Substitutions in an antibody Fv against a bacterial DNA-binding protein

The target is a bacterial protein containing a methylated-DNA-[protein]-cysteine S-methyltransferase DNA binding domain.

Target sequence: MSKFKDGVIKVVSKVPYGKVVSYGQVALYIGIPRAARQVGWTLNRMEGVENVPWWRVINNQGRISIKGSKYTAQDQRKLLIEEGVKVNDDLTLDIEKYRFVPNQNSLEKLGMDSIYLEMISTKIPYSKYFPKGRLAKLTKKVQK

Starting Fv, numbered sequentially along each chain: VH: QVQLQESGPGLVAPSQSLSITCTVSGFSLTDYVVNWVRQPPGKGLEWLGMINYKGIISYNSALKSRLSISKDNSKSQVFLKMNSLHTDDTARYYCARNDPGIMVYWGQGTTVTVSS VL: DIVLTQSPASLSASVGETVTITCRASGNIGEDLAWYQQKQGKSPQLLVYYADNLEDGVPSRFSGSGSGTQYSLKINSLQPDDFGSYYCQHTGRISTFGGGTKLEIK

Predicted structure:
Amino acid sequence: MSKFKDGVIKVVSKVPYGKVVSYGQVALYIGIPRAARQVGWTLNRMEGVENVPWWRVINNQGRISIKGSKYTAQDQRKLLIEEGVKVNDDLTLDIEKYRFVPNQNSLEKLGMDSIYLEMISTKIPYSKYFPKGRLAKLTKKVQK
Amino acid sequence: QVQLQESGPGLVAPSQSLSITCTVSGFSLTDYVVNWVRQPPGKGLEWLGMINYKGIISYNSALKSRLSISKDNSKSQVFLKMNSLHTDDTARYYCARNDPGIMVYWGQGTTVTVSS
Amino acid sequence: DIVLTQSPASLSASVGETVTITCRASGNIGEDLAWYQQKQGKSPQLLVYYADNLEDGVPSRFSGSGSGTQYSLKINSLQPDDFGSYYCQHTGRISTFGGGTKLEIK
């Protein structure tokens, strides 16, 4: 649990000003691709969440969906607008315009398993959430 | 094709006001943030402020009392006004568009000289 | 506002040398740092964004690094075309530039 929380903090803290990621991207970058809901729960319940740019995390459809925590969806919208992110009145945005994708150096610093990276970065639909160039190759490992 | 072009008065007297217009093309001001940056002769870049797609403005804190940024979306124009000019406000003034958080597209800049 | 202290203020180097320019922030700015090159009489051009991402079309001999409060721009195998001024920028809600580094080729 604290290791998962630390992973969420580490990934979210890398999202630059004026950019966003999805809950699914955070889950991918911490190595647990099916944990998008757990990312959301972690951000909603975290002590000291005000020290993490939580407002830069949205659902993959480009909709702001924070509920029932210390902050509202309108708080998130206001913070994003102040960063120059165009958020519509219906709480939607063009996520592809603002999507942050970490570079290879950042992914390596996150300490992700290299076999996992090779597998996940080439698998559709996940490949678009990784840098277009090559991730560090896992090739030349002893086969078998 | 994204373009920005600054147009200003060239020469202005001290204590007067400066008005510069940034005319943009190739994008809508309802979609992007525009920044103002200046550079005194032989000196470095100084960020002045920005206006976002919704018209929310941020200013350089040291200059905020003298600056006013506005825009006209229908004319594709962003405006910079600076009051109470000093000779050290002499500079080349740029407008630049963010590509979220980063100034990728710059105008050529316009030189404003503040002198009697 | 974040203050960026850029050093050195000026630098002379020969073609083929490797140079490093540093930028220190007065507070943690995370990944929100860019580097620009400005040749005399021209508008600034983006080199590096988000601290270590190279802009398309920029030669691979340029690289950015750093996080938190300490950042660097490194130029390997310096070329004549690389002389000019270099600026770091904090790309937050209130933006600031470093004081600049003038790179002169011997």
């Amino acid at each position: 649990m604290s290791k998962f929380k630390d992973g969420v903090i580490k990934v979210v803290s890398k999202v630059p000003y004026g950019k966003v990621v999805s809950y699914g991207q955070v889950a991918l970058y911490i190595g647990i691709p099916r944990a998008a809901r757990q990312v959301g729960w972690t951000l909603n319940r975290m002590e000291g969440v005000e020290n993490v740019p939580w407002w830069r995390v949205i659902n993959n459809q480009g909709r702001i969906s924070i509920k029932g925590s210390k902050y509202t969806a309108q708080d998130q919208r206001k913070l994003l607008i102040e960063e120059g992110v165009k958020v519509n009145d219906d709480l939607t945005l063009d996520i592809e315009k603002y999507r942050f994708v970490p570079n290879q150096n950042s992914l390596e610093k996150l300490g992700m398993d290299s076999i996992y990276l090779e597998m996940i970065s080439t698998k559709i639909p996940y490949s678009k959430y990784f840098p277009k160039g090559r991730l560090a190759k896992l090739t030349k490992k002893v086969q078998k | 094709q994204v373009q920005l072009q600054e147009s200003g008065p060239g020469l202005v007297a001290p204590s007067q006001s400066l008005s510069i217009t940034c005319t943009v093309s190739g994008f809508s001001l309802t979609d992007y943030v525009v920044n103002w940056v200046r550079q005194p002769p032989g000196k470095g870049l100084e960020w002045l402020g920005m206006i976002n797609y919704k018209g929310i403005i941020s200013y350089n804190s040291a200059l905020k009392s003298r600056l006013s940024i506005s825009k006209d979306n229908s004319k594709s124009q962003v405006f910079l006004k600076m009051n109470s000019l000093h000779t050290d406000d002499t500079a080349r003034y740029y407008c630049a568009r963010n590509d979220p958080g980063i100034m990728v597209y710059w105008g050529q800049g316009t030189t404003v000289t503040v002198s009697s | 506002d974040i203050v960026l202290t850029q050093s050195p203020a000026s630098l002379s180097a020969s073609v083929g040398e490797t140079v490093t320019i540093t930028c220190r922030a007065s507070g943690n700015i995370g990944e929100d740092l860019a580097w620009y090159q400005q040749k005399q009489g021209k508008s600034p051009q983006l080199l590096v964004y988000y601290a270590d991402n190279l802009e398309d079309g920029v030669p691979s001999r340029f690289s950015g690094s750093g996080s938190g409060t300490q950042y660097s721009l490194k130029i390997n195998s310096l070329q004549p075309d690389d002389f000019g001024s270099y600026y770091c920028q904090h790309t937050g809600r209130i933006s600031t530039f470093g004081g600049g580094t003038k790179l002169e080729i011997k």

Every structure here, and every gain, loss or tie in binding, is computed rather than measured.

The first trial puts glutamate in place of heavy-chain Thr30 and histidine in place of light-chain Arg93. So edited, the binder is predicted to bind far less strongly than the starting design. Thr30 hydrogen-bonds through its backbone to target Lys86, and Arg93 rests against target Tyr17. The variant cannot be placed reliably, so the cause is unclear, and the start remains the running best.

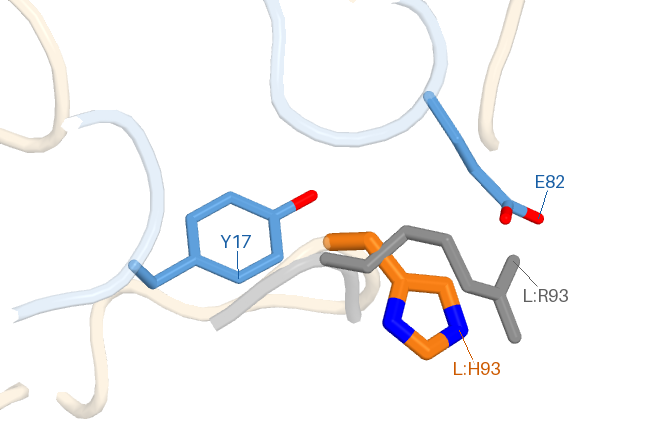
Histidine in place of light-chain Arg93 near target Tyr17 and Glu82, with the old side chain gray, the new orange and the target blue. Each close-up shows one of several predicted models, with close polar atoms joined by dashes; some don't hold up in repeat predictions, and the text doesn't count them.

Arginine in place of light-chain Gly30, with methionine in place of light-chain Thr91, boosts predicted affinity. Glycine made no lasting contact, whereas the long arginine hydrogen-bonds to target Ser13 and the backbone of target Asn51. Methionine, like threonine, only grazes target Tyr17. The added reach plausibly helps, though neither substitution is tested alone. Both enter the running best.

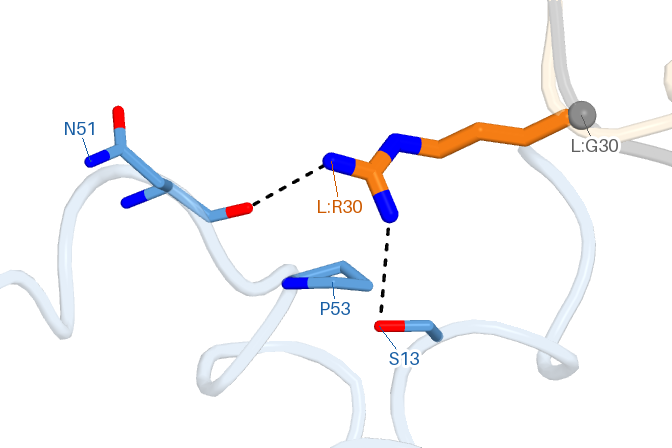
Arginine in place of light-chain Gly30, with target Ser13, Asn51 and Pro53.

Given glutamate in place of heavy-chain Tyr32 and proline in place of light-chain Ile94, the binder is expected to bind more readily. Tyrosine lay against target Lys97, while glutamate answers that lysine's positive charge with a salt bridge. Position 94 makes no steady contact either way, although proline might stiffen its loop. Both are carried forward.

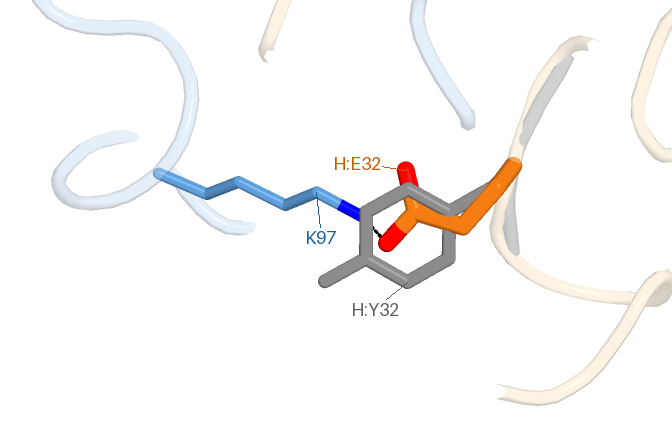
Glutamate in place of heavy-chain Tyr32, with target Lys97.

Once tyrosine goes in place of heavy-chain Pro100 and tryptophan in place of light-chain Glu55, the modelled interaction is severely undermined. Proline sat against target Lys97 and Tyr98, and Glu55 had no stable partner. Either bulky ring might crowd the interface, but no dependable pose emerges to show it. Neither is kept.

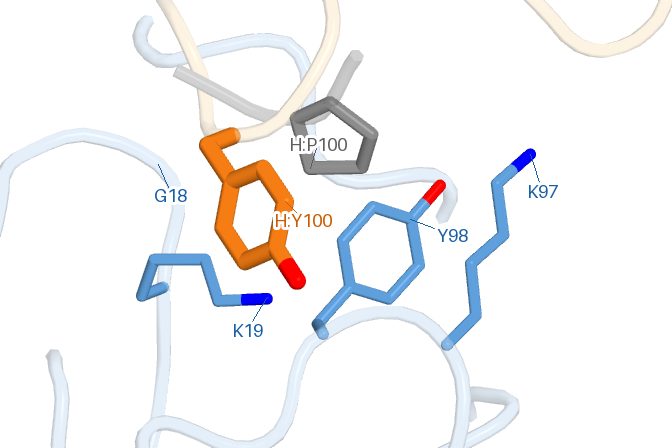
Tyrosine in place of heavy-chain Pro100, with target Gly18, Lys19, Lys97 and Tyr98.

With tyrosine in place of heavy-chain Glu32 and glutamate in place of light-chain Met91, the binder appears in the model to bind far less tightly. Its pose becomes uncertain. The pair removes the salt bridge to target Lys97 and puts a charge where methionine now leans on target Tyr17. Earlier designs tolerated Tyr32, which casts suspicion on Glu91. The running best stands.

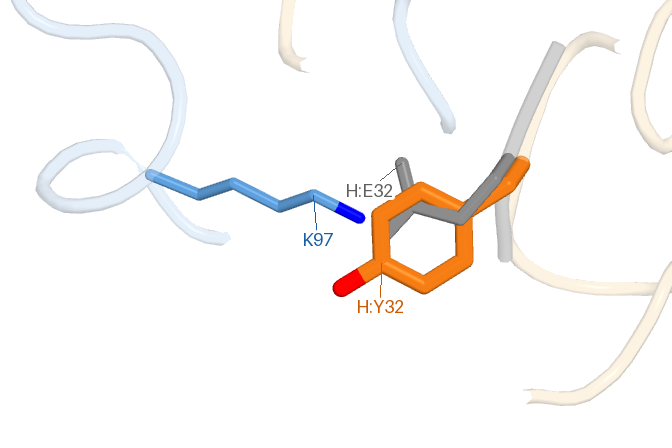
Tyrosine in place of heavy-chain Glu32, with target Lys97.

For asparagine in place of heavy-chain Asp31 and glutamate in place of heavy-chain Gly101, the computed verdict is much worse binding. The salt bridge to target Lys86 becomes a neutral hydrogen bond, while the backbone bond to target Lys97 survives. Glutamate presses against target Gly18 and Lys19, where glycine hardly reached the surface. Lost charge pairing or added bulk could be responsible, and both substitutions are dropped.

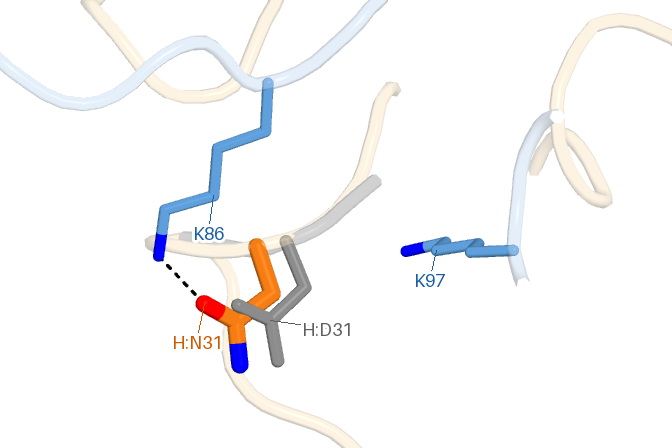
Asparagine in place of heavy-chain Asp31, with target Lys86 and Lys97.

If the binder takes phenylalanine in place of heavy-chain Asn52 and isoleucine in place of light-chain Arg93, it is predicted to bind far less strongly. In the running best, Asn52 hydrogen-bonds to the backbone of target Ile81, and Arg93 forms a salt bridge with target Glu82. Neither hydrophobic side chain can make such bonds. The variant has no trustworthy pose and is set aside.

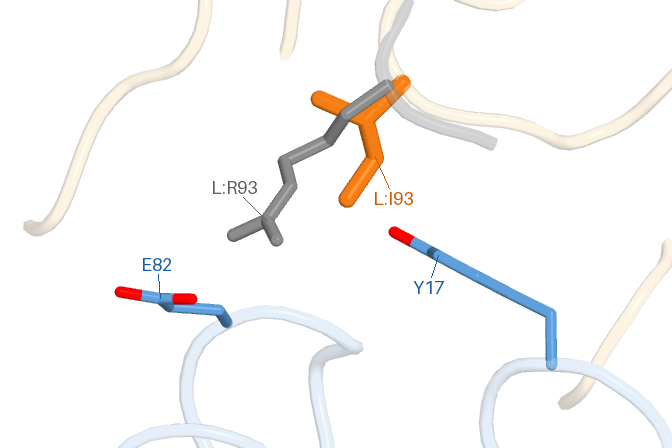
Isoleucine in place of light-chain Arg93, laid onto the earlier design's pose, with target Tyr17 and Glu82.

Arginine in place of light-chain Asp52, with aspartate in place of light-chain Asn53, compromises predicted affinity. Both original residues hydrogen-bond to target Asn103. Asp53 keeps its bond but loses the close packing, while Arg52 gives up its bond and brings a positive charge near target Lys109. Repulsion may contribute, and the running best is unchanged.

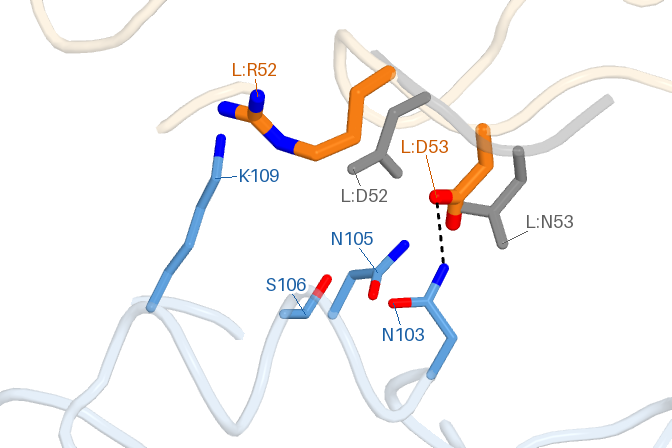
Arginine in place of light-chain Asp52 and aspartate in place of light-chain Asn53, with target Asn103, Asn105, Ser106 and Lys109.

Carrying glycine in place of light-chain Asp32 and leucine in place of light-chain Asp52, the binder is expected to bind much less readily. Asp32 sits against target Pro16 and hydrogen-bonds to the backbone of target Tyr17, while Asp52 bonds to target Asn103. Neither replacement has a polar side chain for these jobs. No convincing pose is found, and the pair is discarded.

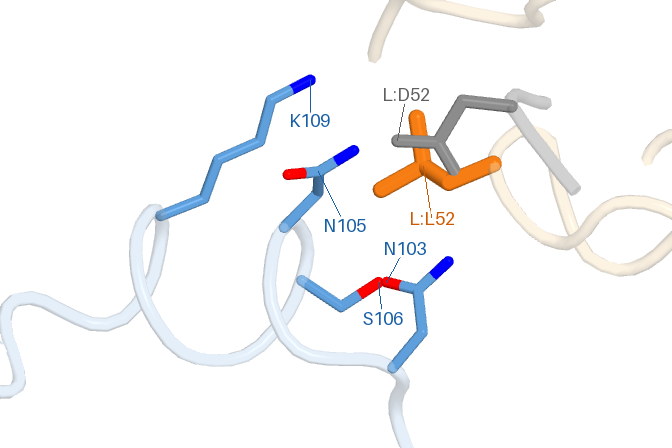
Leucine in place of light-chain Asp52, with target Asn103, Asn105, Ser106 and Lys109.

Once phenylalanine is in place of heavy-chain Tyr53 and glycine in place of light-chain Met91, the modelled interaction is greatly weakened. Tyr53 covers target Ile81, Val85 and Lys86 and hydrogen-bonds to the backbone of target Val87. Phenylalanine lacks the hydroxyl, and glycine has nothing to lay against target Tyr17. With the pose unresolved, neither can be singled out, and neither stays.

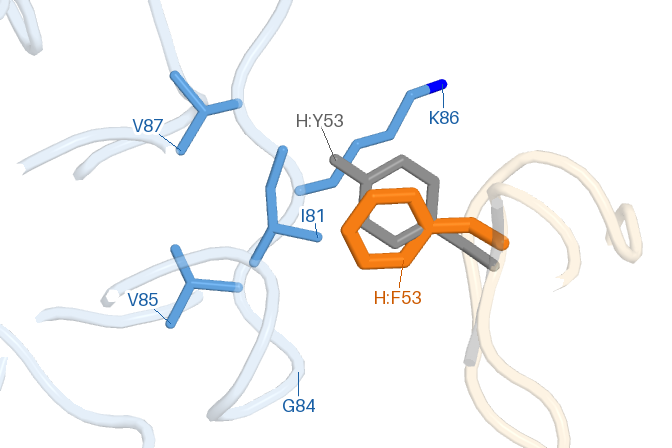
Phenylalanine in place of heavy-chain Tyr53, with target Ile81 and Gly84 through Val87.

With phenylalanine in place of light-chain Asp32 and aspartate in place of light-chain Glu55, the binder appears in the model to bind much less tightly. The ring lies against target Val15 and Pro16 but forfeits the hydrogen bond to the backbone of target Tyr17. Position 55 still has no steady contact, so the lost bond is the likelier cause. The running best holds.

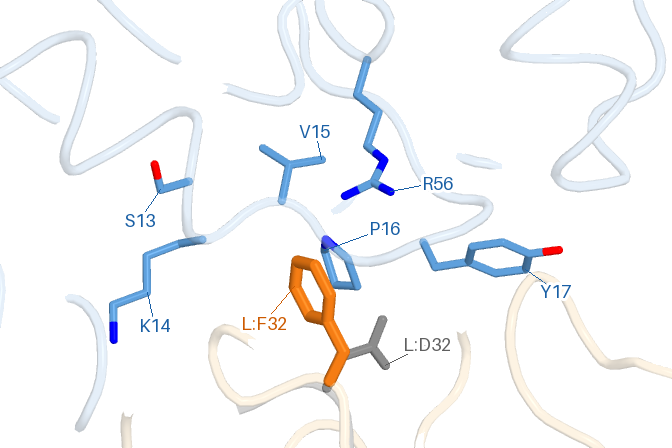
Phenylalanine in place of light-chain Asp32, with target Ser13 through Tyr17 and Arg56.

For aspartate in place of heavy-chain Tyr53 and alanine in place of light-chain Asp56, the computed verdict is roughly steady binding. Aspartate retains only the contact with target Lys86, but heavy-chain Lys54 takes over bonding to the backbone of target Val87, perhaps compensating. Position 56 stays uninvolved. Tyr53 thus seems replaceable, which shifts suspicion onto light-chain Gly91 in the earlier pairing. Neither substitution is adopted.

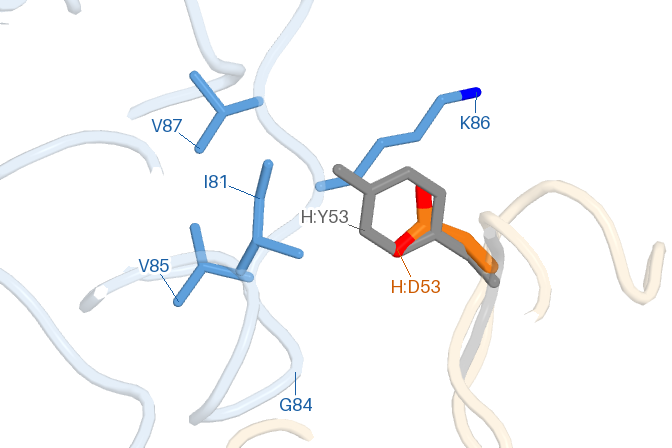
Aspartate in place of heavy-chain Tyr53, with target Ile81 and Gly84 through Val87.

If the binder receives asparagine in place of light-chain Gly92 and alanine in place of light-chain Arg93, it is predicted to bind far less strongly. Asparagine settles against target Tyr17, which glycine only brushed, and alanine's backbone hydrogen-bonds to that residue. These contacts apparently cannot offset the losses, which include the salt bridge to target Glu82. The running best remains.

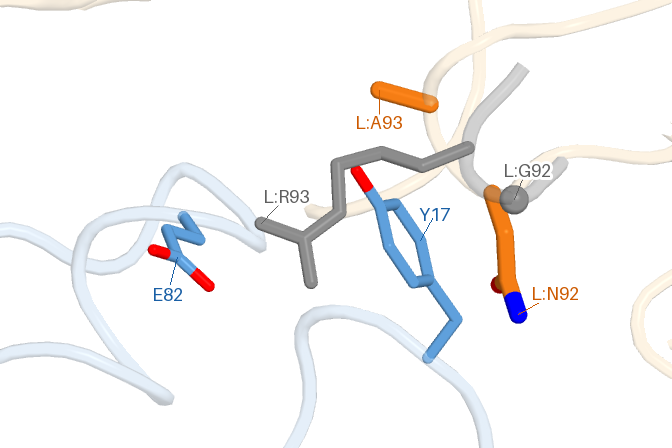
Alanine in place of light-chain Arg93 and asparagine in place of light-chain Gly92, with target Tyr17 and Glu82.

Glycine in place of light-chain Asp52, with glutamate in place of light-chain Arg93, sharply cuts predicted affinity. Position 52 trades its hydrogen bond to target Asn103 for a backbone bond to target Asn105. Glutamate cannot pair with the equally negative target Glu82, and scarcely meets it or target Tyr17. Either loss could matter, and both substitutions are left behind.

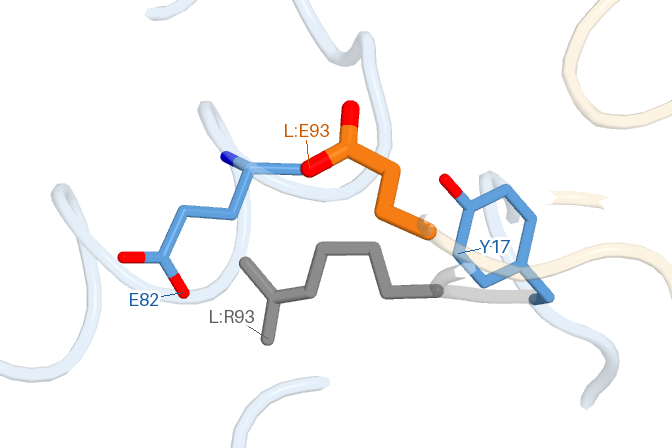
Glutamate in place of light-chain Arg93, with target Tyr17 and Glu82.

Given isoleucine in place of heavy-chain Met103 and asparagine in place of light-chain Asp32, the binder is expected to bind more readily. Asparagine, similar in shape but uncharged, preserves the contact with target Pro16 and the bond to the backbone of target Tyr17. Position 103 has no steady contact before or after, so direct contacts do not explain the gain. Elsewhere, light-chain Arg93 gains packing on target Tyr17 as light-chain Met91 loses it, and bonds to the backbone of target Glu82. Both substitutions join the running best.

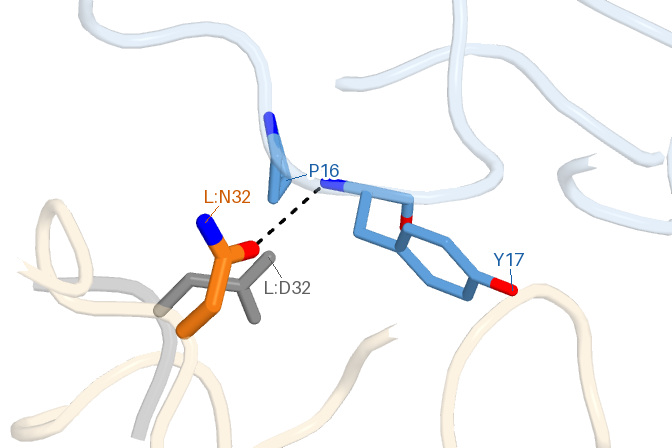
Asparagine in place of light-chain Asp32, with target Pro16 and Tyr17.

Once isoleucine is in place of heavy-chain Val33 and proline in place of light-chain Gly92, the modelled interaction is badly undermined. Isoleucine meets target Gly84 as valine did, and proline moves against target Tyr17. Packing is lost between light-chain Arg93 and target Tyr17, light-chain Tyr50 and target Phe100, and light-chain Asn53 and target Asn103. Extra bulk or a constrained loop may shift the fit. Neither is retained.

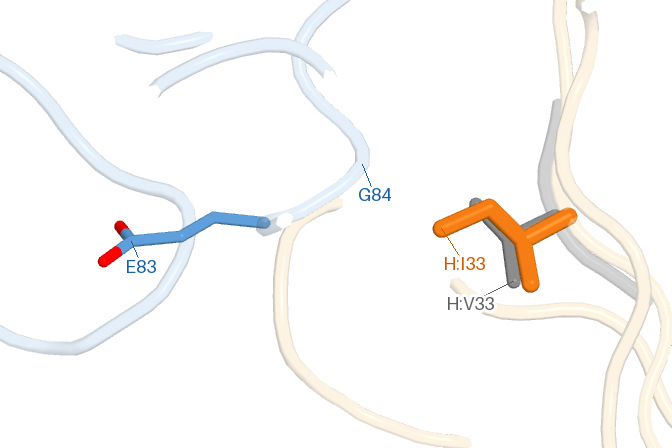
Isoleucine in place of heavy-chain Val33, with target Glu83 and Gly84.

The overall best carries heavy-chain Glu32 and Ile103 with light-chain Arg30, Asn32, Met91 and Pro94. It is predicted to bind far better than the start, with a confidently modelled interface.

Final sequence: VH: QVQLQESGPGLVAPSQSLSITCTVSGFSLTDEVVNWVRQPPGKGLEWLGMINYKGIISYNSALKSRLSISKDNSKSQVFLKMNSLHTDDTARYYCARNDPGIIVYWGQGTTVTVSS VL: DIVLTQSPASLSASVGETVTITCRASGNIRENLAWYQQKQGKSPQLLVYYADNLEDGVPSRFSGSGSGTQYSLKINSLQPDDFGSYYCQHMGRPSTFGGGTKLEIK

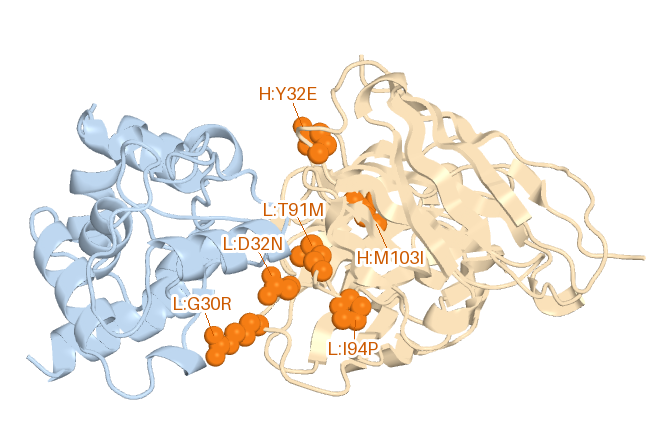
The final complex, with the target pale blue, the binder pale orange and side chains that differ from the start as orange spheres.

The predictions favor acidic side chains facing the target's lysines: heavy-chain Asp31 at Lys86, heavy-chain Glu32 at Lys97 and light-chain Glu31 at Lys14. They also favor small polar groups with well-placed hydrogen bonds: light-chain Asn32 to the backbone of target Tyr17, light-chain Asp52 and Asn53 to target Asn103, and heavy-chain Asn52 to the backbone of target Ile81. Arginine suits light-chain position 30, reaching target Asn51, and position 93, spanning target Tyr17 and Glu82. Packing comes from light-chain Tyr50 on target Pro16, Lys19 and Phe100, heavy-chain Pro100 on target Lys97 and Tyr98, and the more negotiable heavy-chain Tyr53.

Because every trial pairs two substitutions, the warnings are inferences. The predictions disfavor replacing light-chain Arg93 or Asp52, stripping the polar group from light-chain position 32, putting glycine or glutamate at light-chain position 91, and adding bulk at light-chain Gly92 or heavy-chain Pro100 and Gly101.